Q: The target is a DUF7793 domain-containing protein from Arthrobacter.

Target sequence: MNGTDADSRFSLTRENGYVRVEWNEDISVTEQDALDLLDRLDQECPGVCKPMLANLNSMVTVHAPALAIFASRLNVAALAIVGPTAVDRTIATFFSEVHEPAYPTRYFTEPAAALDWLLTPGHGAPGTEG

Starting minibinder sequence: NIFEEAVAEFEALHAEVRAAGGDPRWLRILRRIFYRSVSDLRNSGEYSPEEKARILKEFLMLALSILRYLLRLAEERARAAQ

A model of the two together, with the target as the first chain:
């Protein structure tokens, strides 16, 4: 195929109260993929900072420039990262602890727990303590 | 074995980043995460040897990607100071 395949690398869906991103299975996320996601989010939710659920779907790896772009430029109220594999967990841990995103970020193995956390009022507000 | 080889490759680049002036807090955190992930994989009973080799390579490539980024930041900071 000779075209871009950005739409085949992830899907973005507006839900009630949050945005859901599904990365295609078995990909490595590049800097361009991160820029494409930011562009898609701006198109779908202009000027609105919503919670995001991102399913990594057995992600192979993510390039560090992509992580840096997500940490500094992704306009979300909070990020729940979901993924069933050890690599998914490791990616989420590196993201959270090395790049230190400006918004609340947590990793989950199961989507239901992720949504419960993501949609809890006040989780991204100052003064929320564990 | 593949685990020792992965750790050696990680440590070589980690040392290079440290020598270039990379942030010691991030270097300590990255080492901790990498070693924990490798240890958990090595000790897991849930994966075939082929799956462990694949997952280990993915862990290593992620860690090296982050180390190369930190190296680039350290080199950029050094140029800006000149």
């Amino acid at each position: 195929m000779n075209g871009t395949d950005a739409d085949s690398r992830f899907s973005l869906t507006r839900e009630n109260g949050y945005v859901r991103v599904e990365w295609n299975e078995d990909i490595s996320v590049t800097e361009q993929d991160a820029l494409d996601l930011l562009d898609r989010l701006d198109q779908e939710c202009p000027g609105v900072c919503k919670p995001m659920l991102a399913n990594l779907n057995s992600m192979v790896t993510v390039h560090a420039p992509a992580l840096a772009i997500f940490a500094s430029r992704l306009n979300v109220a909070a990020l729940a990262i979901v993924g069933p594999t050890a690599v998914d967990r490791t990616i989420a841990t590196f993201f959270s602890e090395v790049h230190e995103p400006a918004y609340p970020t947590r990793y989950f193995t199961e989507p239901a727990a992720a949504l419960d956390w993501l949609l809890t009022p006040g989780h991204g507000a100052p003064g929320t303590e564990g | 074995n593949i685990f020792e080889e992965a750790v050696a490759e990680f440590e070589a680049l980690h040392a290079e980043v440290r020598a270039a002036g990379g942030d010691p807090r991030w270097l300590r955190i990255l080492r901790r995460i990498f070693y924990r992930s490798v240890s958990d994989l090595r000790n897991s009973g849930e994966y075939s040897p082929e799956e462990k080799a694949r997952i280990l390579k993915e862990f290593l490539m992620l860690a090296l990607s982050i180390l190369r980024y930190l190296l680039r930041l350290a080199e950029e900071r050094a140029r800006a100071a000149q």

A: All structures and binding effects described here come from computational prediction, not laboratory measurement.

Q: What does E58W+M61H do to the binder?

A: This mutant underperforms the starting sequence in silico. In binder helix 3, E58 rests against target V60 and V87, while binder M61 has no consistent partner. The mutant cannot be placed reliably on the target, and neither substitution can be blamed alone. The starting design remains the parent sequence.

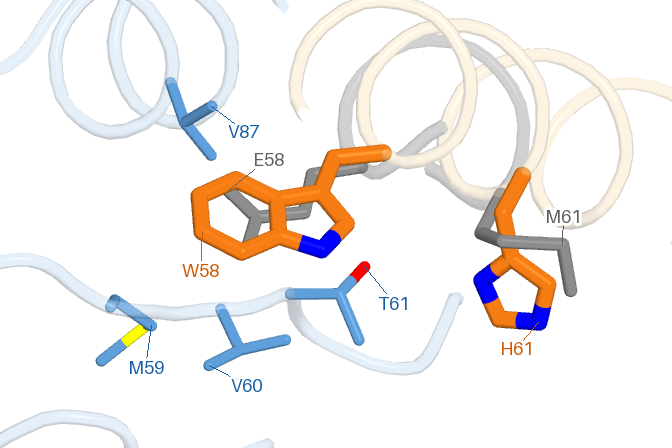
E58W+M61H near target V60, T61 and V87, with old side chains in gray, new ones in orange and target residues in blue. Only one of the repeated predictions is pictured each time, with dashes for its possible hydrogen bonds; the text counts only contacts that most of the models share.

Q: What about A63R, in the same helix?

A: It also underperforms in silico and is dropped. Binder A63 only grazes target F94, and with arginine there is no dependable model of the complex. A long, charged side chain may be hard to fit beside that aromatic ring.

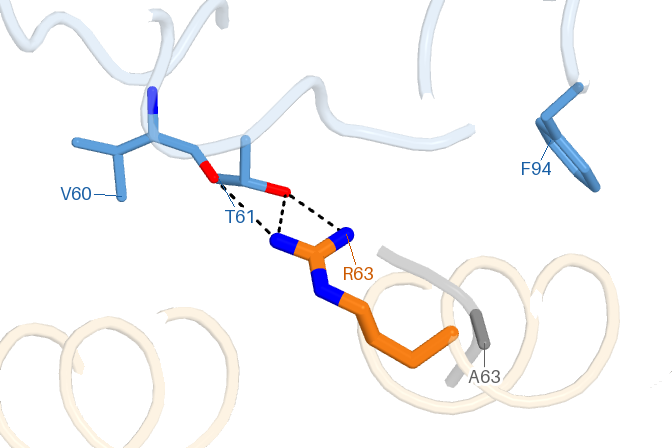
A63R with target V60, T61 and F94.

Q: How does L30A, in helix 2, fare?

A: It outperforms the parent sequence by a wide margin in silico and is carried forward. Leucine lies against target F94, whereas alanine hardly reaches it, and binder R25 gains a salt bridge to target E100. Removing bulk may let the helix settle more favorably.

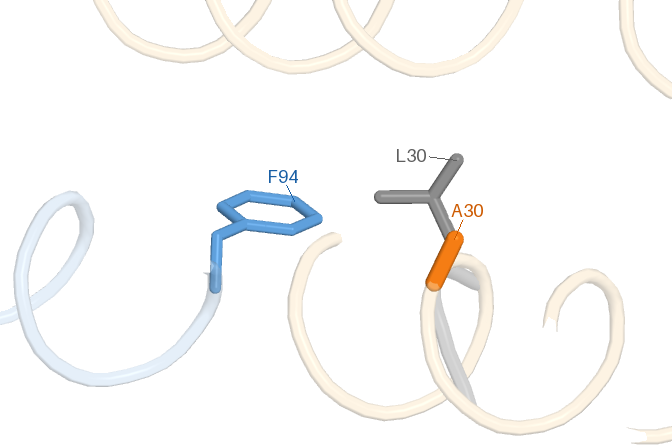
L30A beside target F94.

Q: And L62N+I66V, in helix 3?

A: In silico this mutant far outperforms the parent sequence and takes its place. Binder L62 makes nonpolar contacts with target T90, I91 and F94. Asparagine instead hydrogen-bonds to the backbone of target V60 and V62 while touching T61 and I91. Binder I66 meets target A64 and F94, and the shorter valine keeps F94. Elsewhere, binder M61 now meets target T61, and binder A63 closes up against target F94.

Loops often leave backbone groups free to pair with an amide, which could explain the gain, but the effects of the two substitutions cannot be separated.

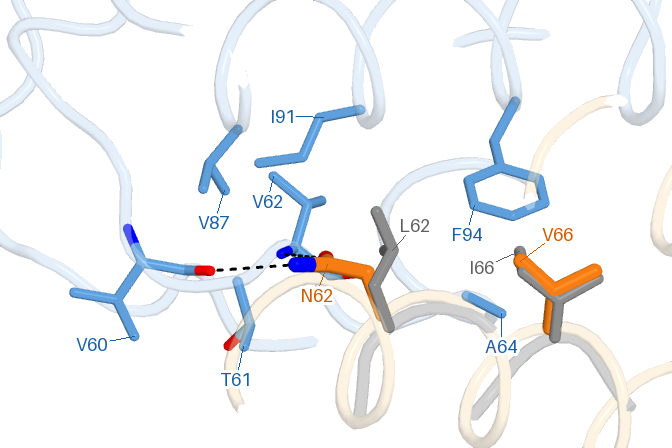
L62N+I66V among target V60, T61, V62, I91 and F94.

Q: What happens with R25K+S65T?

A: The mutant underperforms badly in silico, so the parent sequence stays. Binder R25, in helix 2, pairs with target E100, and binder S65, in helix 3, hydrogen-bonds to the backbone of target A64. No convincing bound arrangement emerges for the mutant. Lysine's different charged group or threonine's extra methyl could disturb these bonds, and either or both may be responsible.

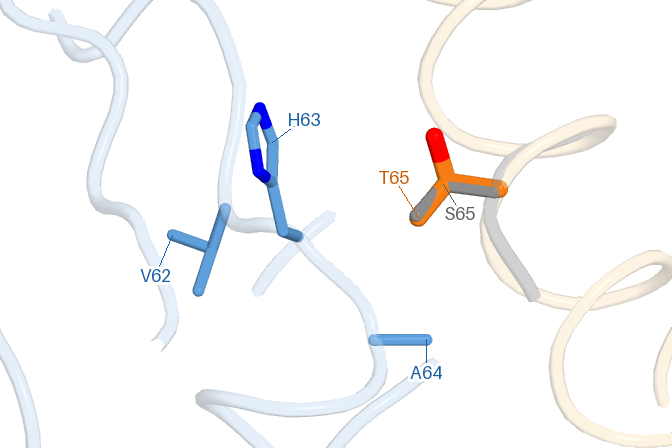
S65T overlaid on the parent's pose, near target V62, H63 and A64.

Q: What is the effect of I33L?

A: It falls far behind, underperforming in silico, and is discarded. From helix 2, binder I33 nestles against T93, F94 and E97 on a target helix. With leucine, the binder's placement becomes uncertain. Since the two side chains are isomers, shape probably matters here beyond hydrophobicity.

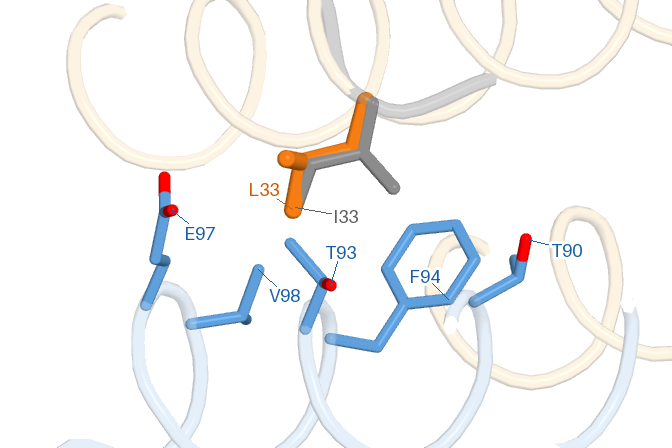
I33L superimposed on the parent's pose, with target T93, F94 and E97.

Q: And S37Q, a turn further along?

A: Glutamine strongly underperforms serine in silico and is not kept. Binder S37 hydrogen-bonds to target T90, while the mutant has no trustworthy docked position. Glutamine can also form hydrogen bonds, but it may be too long for this gap.

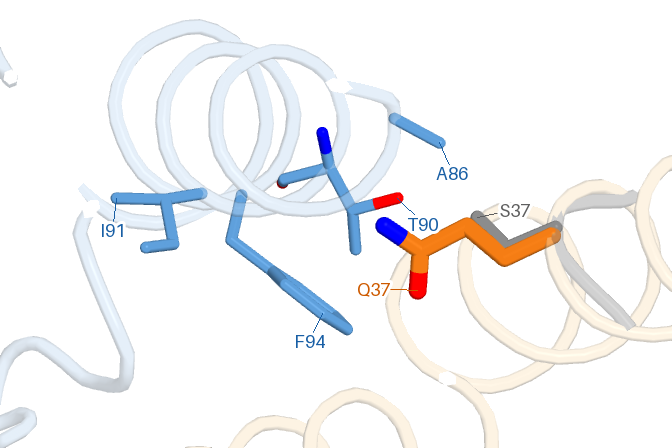
S37Q overlaid on the parent's pose, near target A86, T90 and I91.

Q: How does E58P compare?

A: It ties with the parent sequence in silico, and glutamate stays. Both side chains sit against target V60 and V87, and the mutant adds a contact between binder Y69 and target H99. The two valines seem to call for nonpolar atoms, with no need for glutamate's charge.

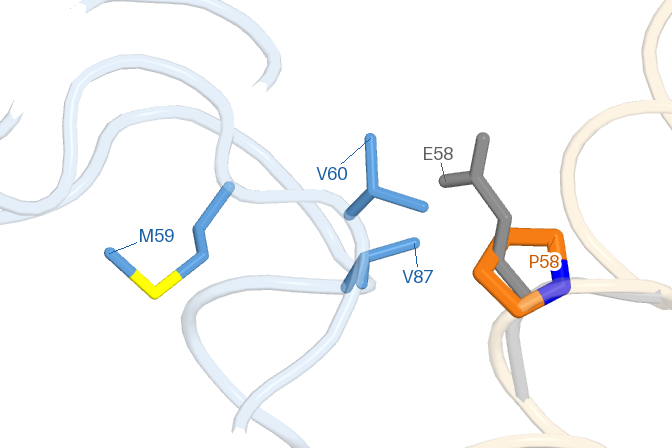
E58P beside target M59, V60 and V87.

Q: What about its neighbor, with F59T?

A: There is little change in silico, so the parent sequence stands. Phenylalanine covers target A86, V87 and T90, while threonine only skims the last two. Binder I55 gains a contact with target V87, which might offset the loss.

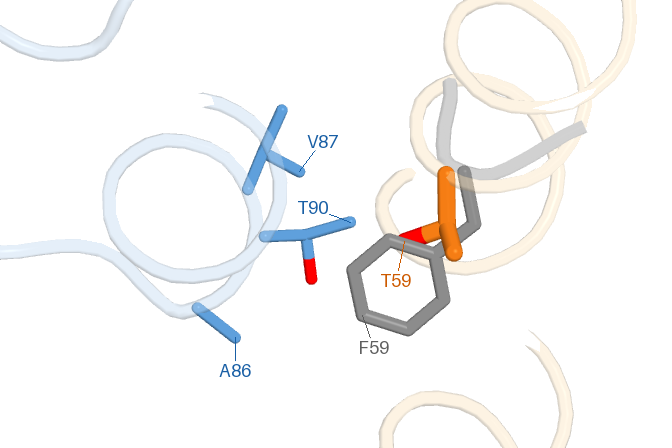
F59T with target A86, V87 and T90.

Q: What does Y69R do?

A: In silico it underperforms by a large margin and is set aside. Binder Y69, in helix 3, lies over target A64 and A68, and the arginine mutant yields no reliable complex. A ring probably suits this small nonpolar patch better than a flexible, charged chain.

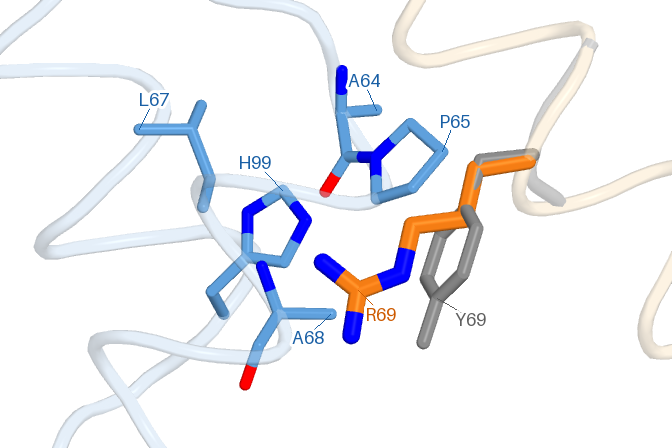
Y69R laid onto the parent's pose, near target A64, A68 and H99.

Q: And W26K, back in helix 2?

A: Lysine outperforms tryptophan in silico and joins the parent sequence. Tryptophan merely brushes target V98 and E100. Lysine lies along target V98 and hydrogen-bonds to its backbone. Carbonyls near the end of a helix often lack partners, so a slender donor plausibly suits this spot.

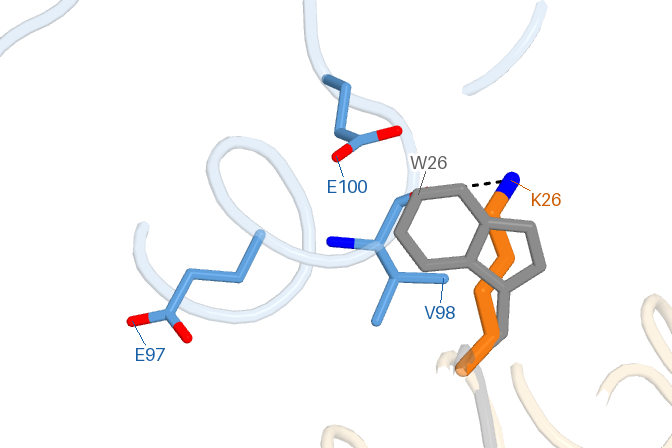
W26K beside target E97, V98 and E100.

Q: How does I33Y turn out?

A: It heavily underperforms the new parent sequence in silico, and isoleucine is retained. The fit of binder I33 against target T93, F94 and E97 gives way to an uncertain placement of the whole binder. The phenol ring may be too large for the space.

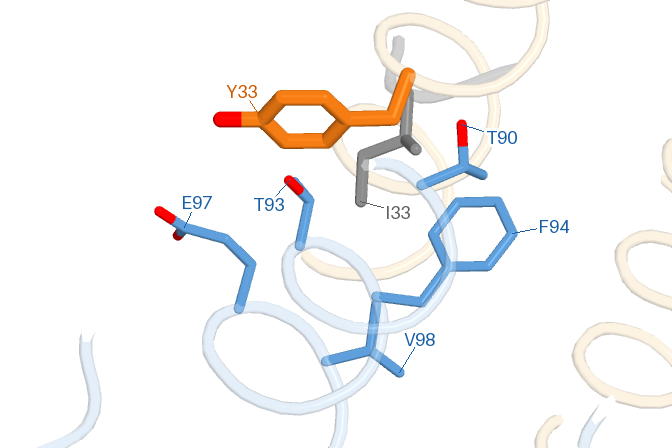
I33Y among target T93, F94 and E97.

Q: What comes of F59W?

A: The mutant underperforms sharply in silico and is rejected. Tryptophan keeps phenylalanine's contacts with target A86, V87 and T90 and even adds a hydrogen bond to T90, so the contacts do not explain the result.

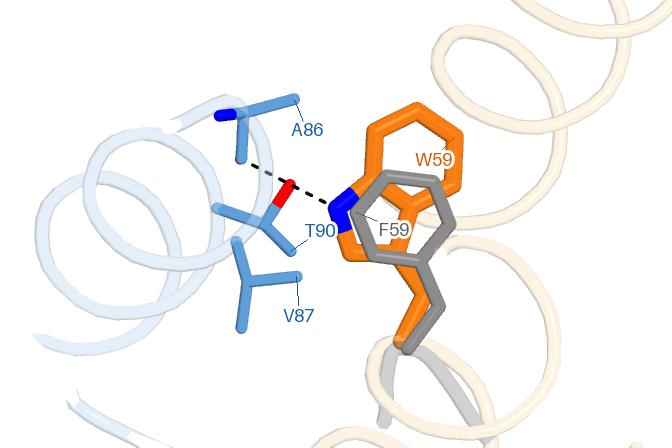
F59W next to target A86, V87 and T90.

Q: And F59I at the same position?

A: This one is about level in silico, leaving phenylalanine in place. Isoleucine loses target A86 and only lightly touches V87 and T90, while binder S37 gains packing against target T90. Taken with the threonine mutant, this suggests that the ring is dispensable.

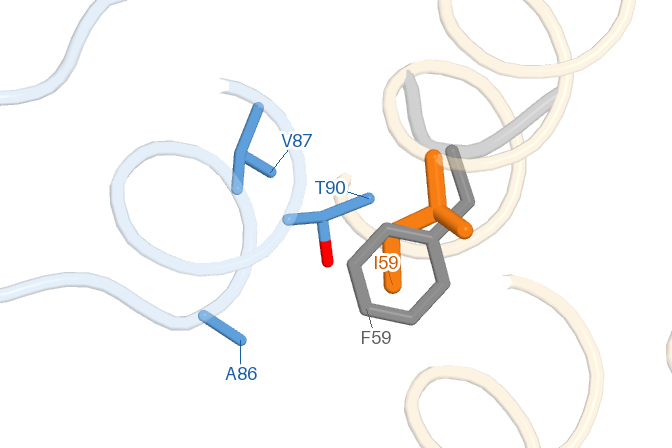
F59I next to target A86, V87 and T90.

Q: What does A63L give?

A: Leucine underperforms alanine in silico and is not adopted. Both contact target F94, and in the mutant binder N62 does too. Those contacts offer no clear cause, though the result with arginine also hints at limited room.

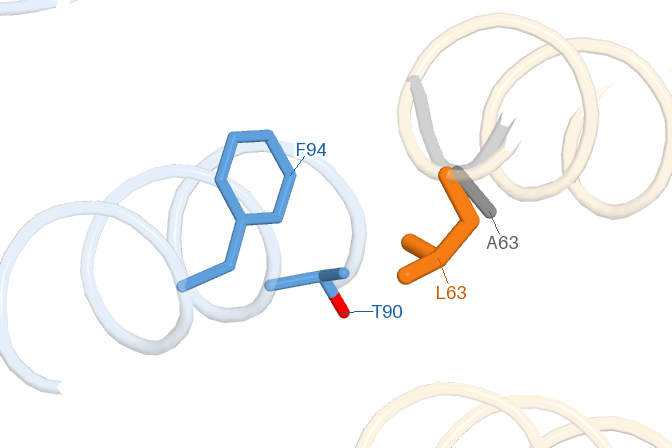
A63L with target T90 and F94.

Q: How about I33F+F59A?

A: Together they underperform severely in silico, and neither is kept. Binder I33 normally meets target T93, F94 and E97, and binder F59 meets target A86, V87 and T90, but the mutant's position is too uncertain to assign contacts. The other substitutions at binder position 33 make I33F a suspect, although a cost from F59A cannot be excluded.

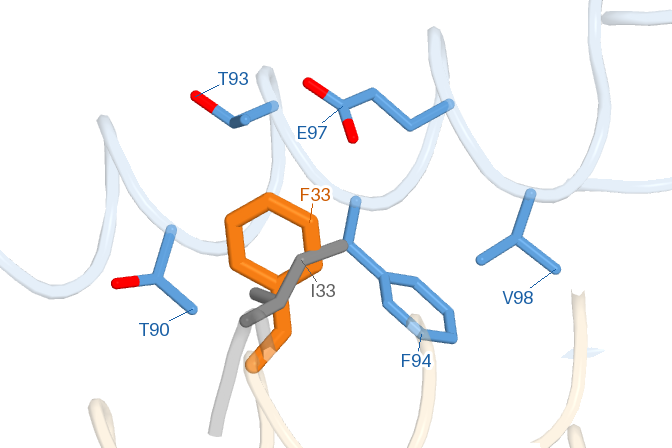
I33F among target T93, F94 and E97.

Q: What happens with Y69H?

A: It roughly matches the parent sequence in silico, so tyrosine stays. Histidine keeps the contact with target A64 and trades target A68 for H99. Either flat ring seems acceptable here.

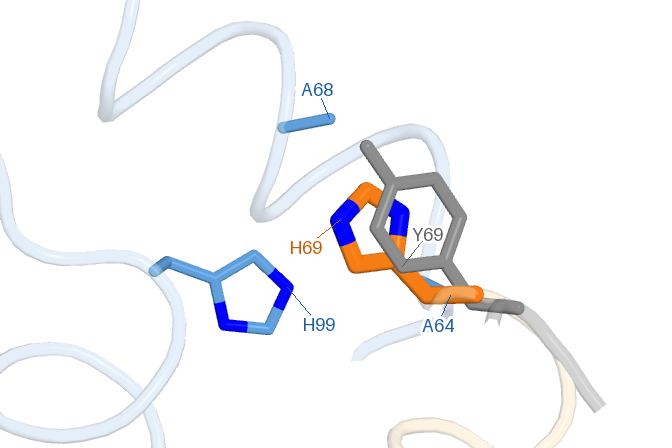
Y69H near target A64, A68 and H99.

Q: Which design comes out best overall?

A: The one carrying W26K+L30A+L62N+I66V, which far outperforms the starting sequence in silico and has a confidently predicted interface.

Its sequence: NIFEEAVAEFEALHAEVRAAGGDPRKLRIARRIFYRSVSDLRNSGEYSPEEKARILKEFLMNALSVLRYLLRLAEERARAAQ

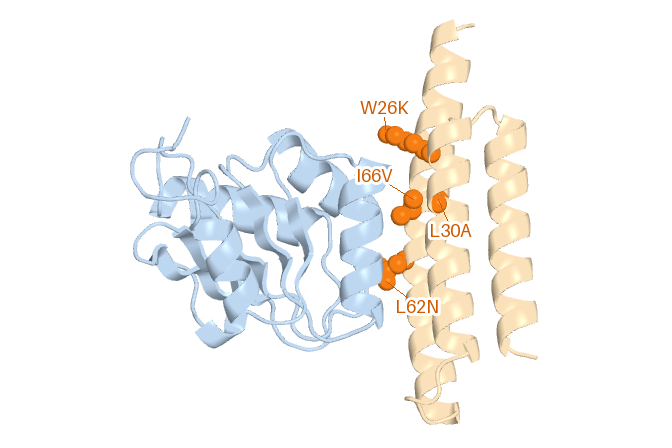
The whole final complex, with the target in pale blue, the binder in pale orange and side chains that differ from the start as orange spheres.

Q: What does this target want from a binder?

A: The predictions favor modestly sized nonpolar side chains around target F94: alanine at binder positions 30 and 63, and isoleucine at 33. Valine at 66 is favored in combination with asparagine at 62, which bonds to the backbone of the target loop at V60 and V62.

Other polar groups anchor the modelled interface. Binder K26 and S65 reach the target backbone at V98 and A64 respectively, and binder S37 bonds to target T90. Binder R25 and R32 form salt bridges with target E100 and E97, although no mutant isolates the contribution of either arginine or of S65.

Some binder positions allow more choice. Glutamate or proline serves at 58, phenylalanine, threonine or isoleucine at 59, and tyrosine or histidine at 69. For predicted binding, it is best to avoid extra bulk at 30, 37 and 63, leucine or an aromatic ring at 33, tryptophan at 59 and arginine at 69, along with the pairs E58W+M61H and R25K+S65T.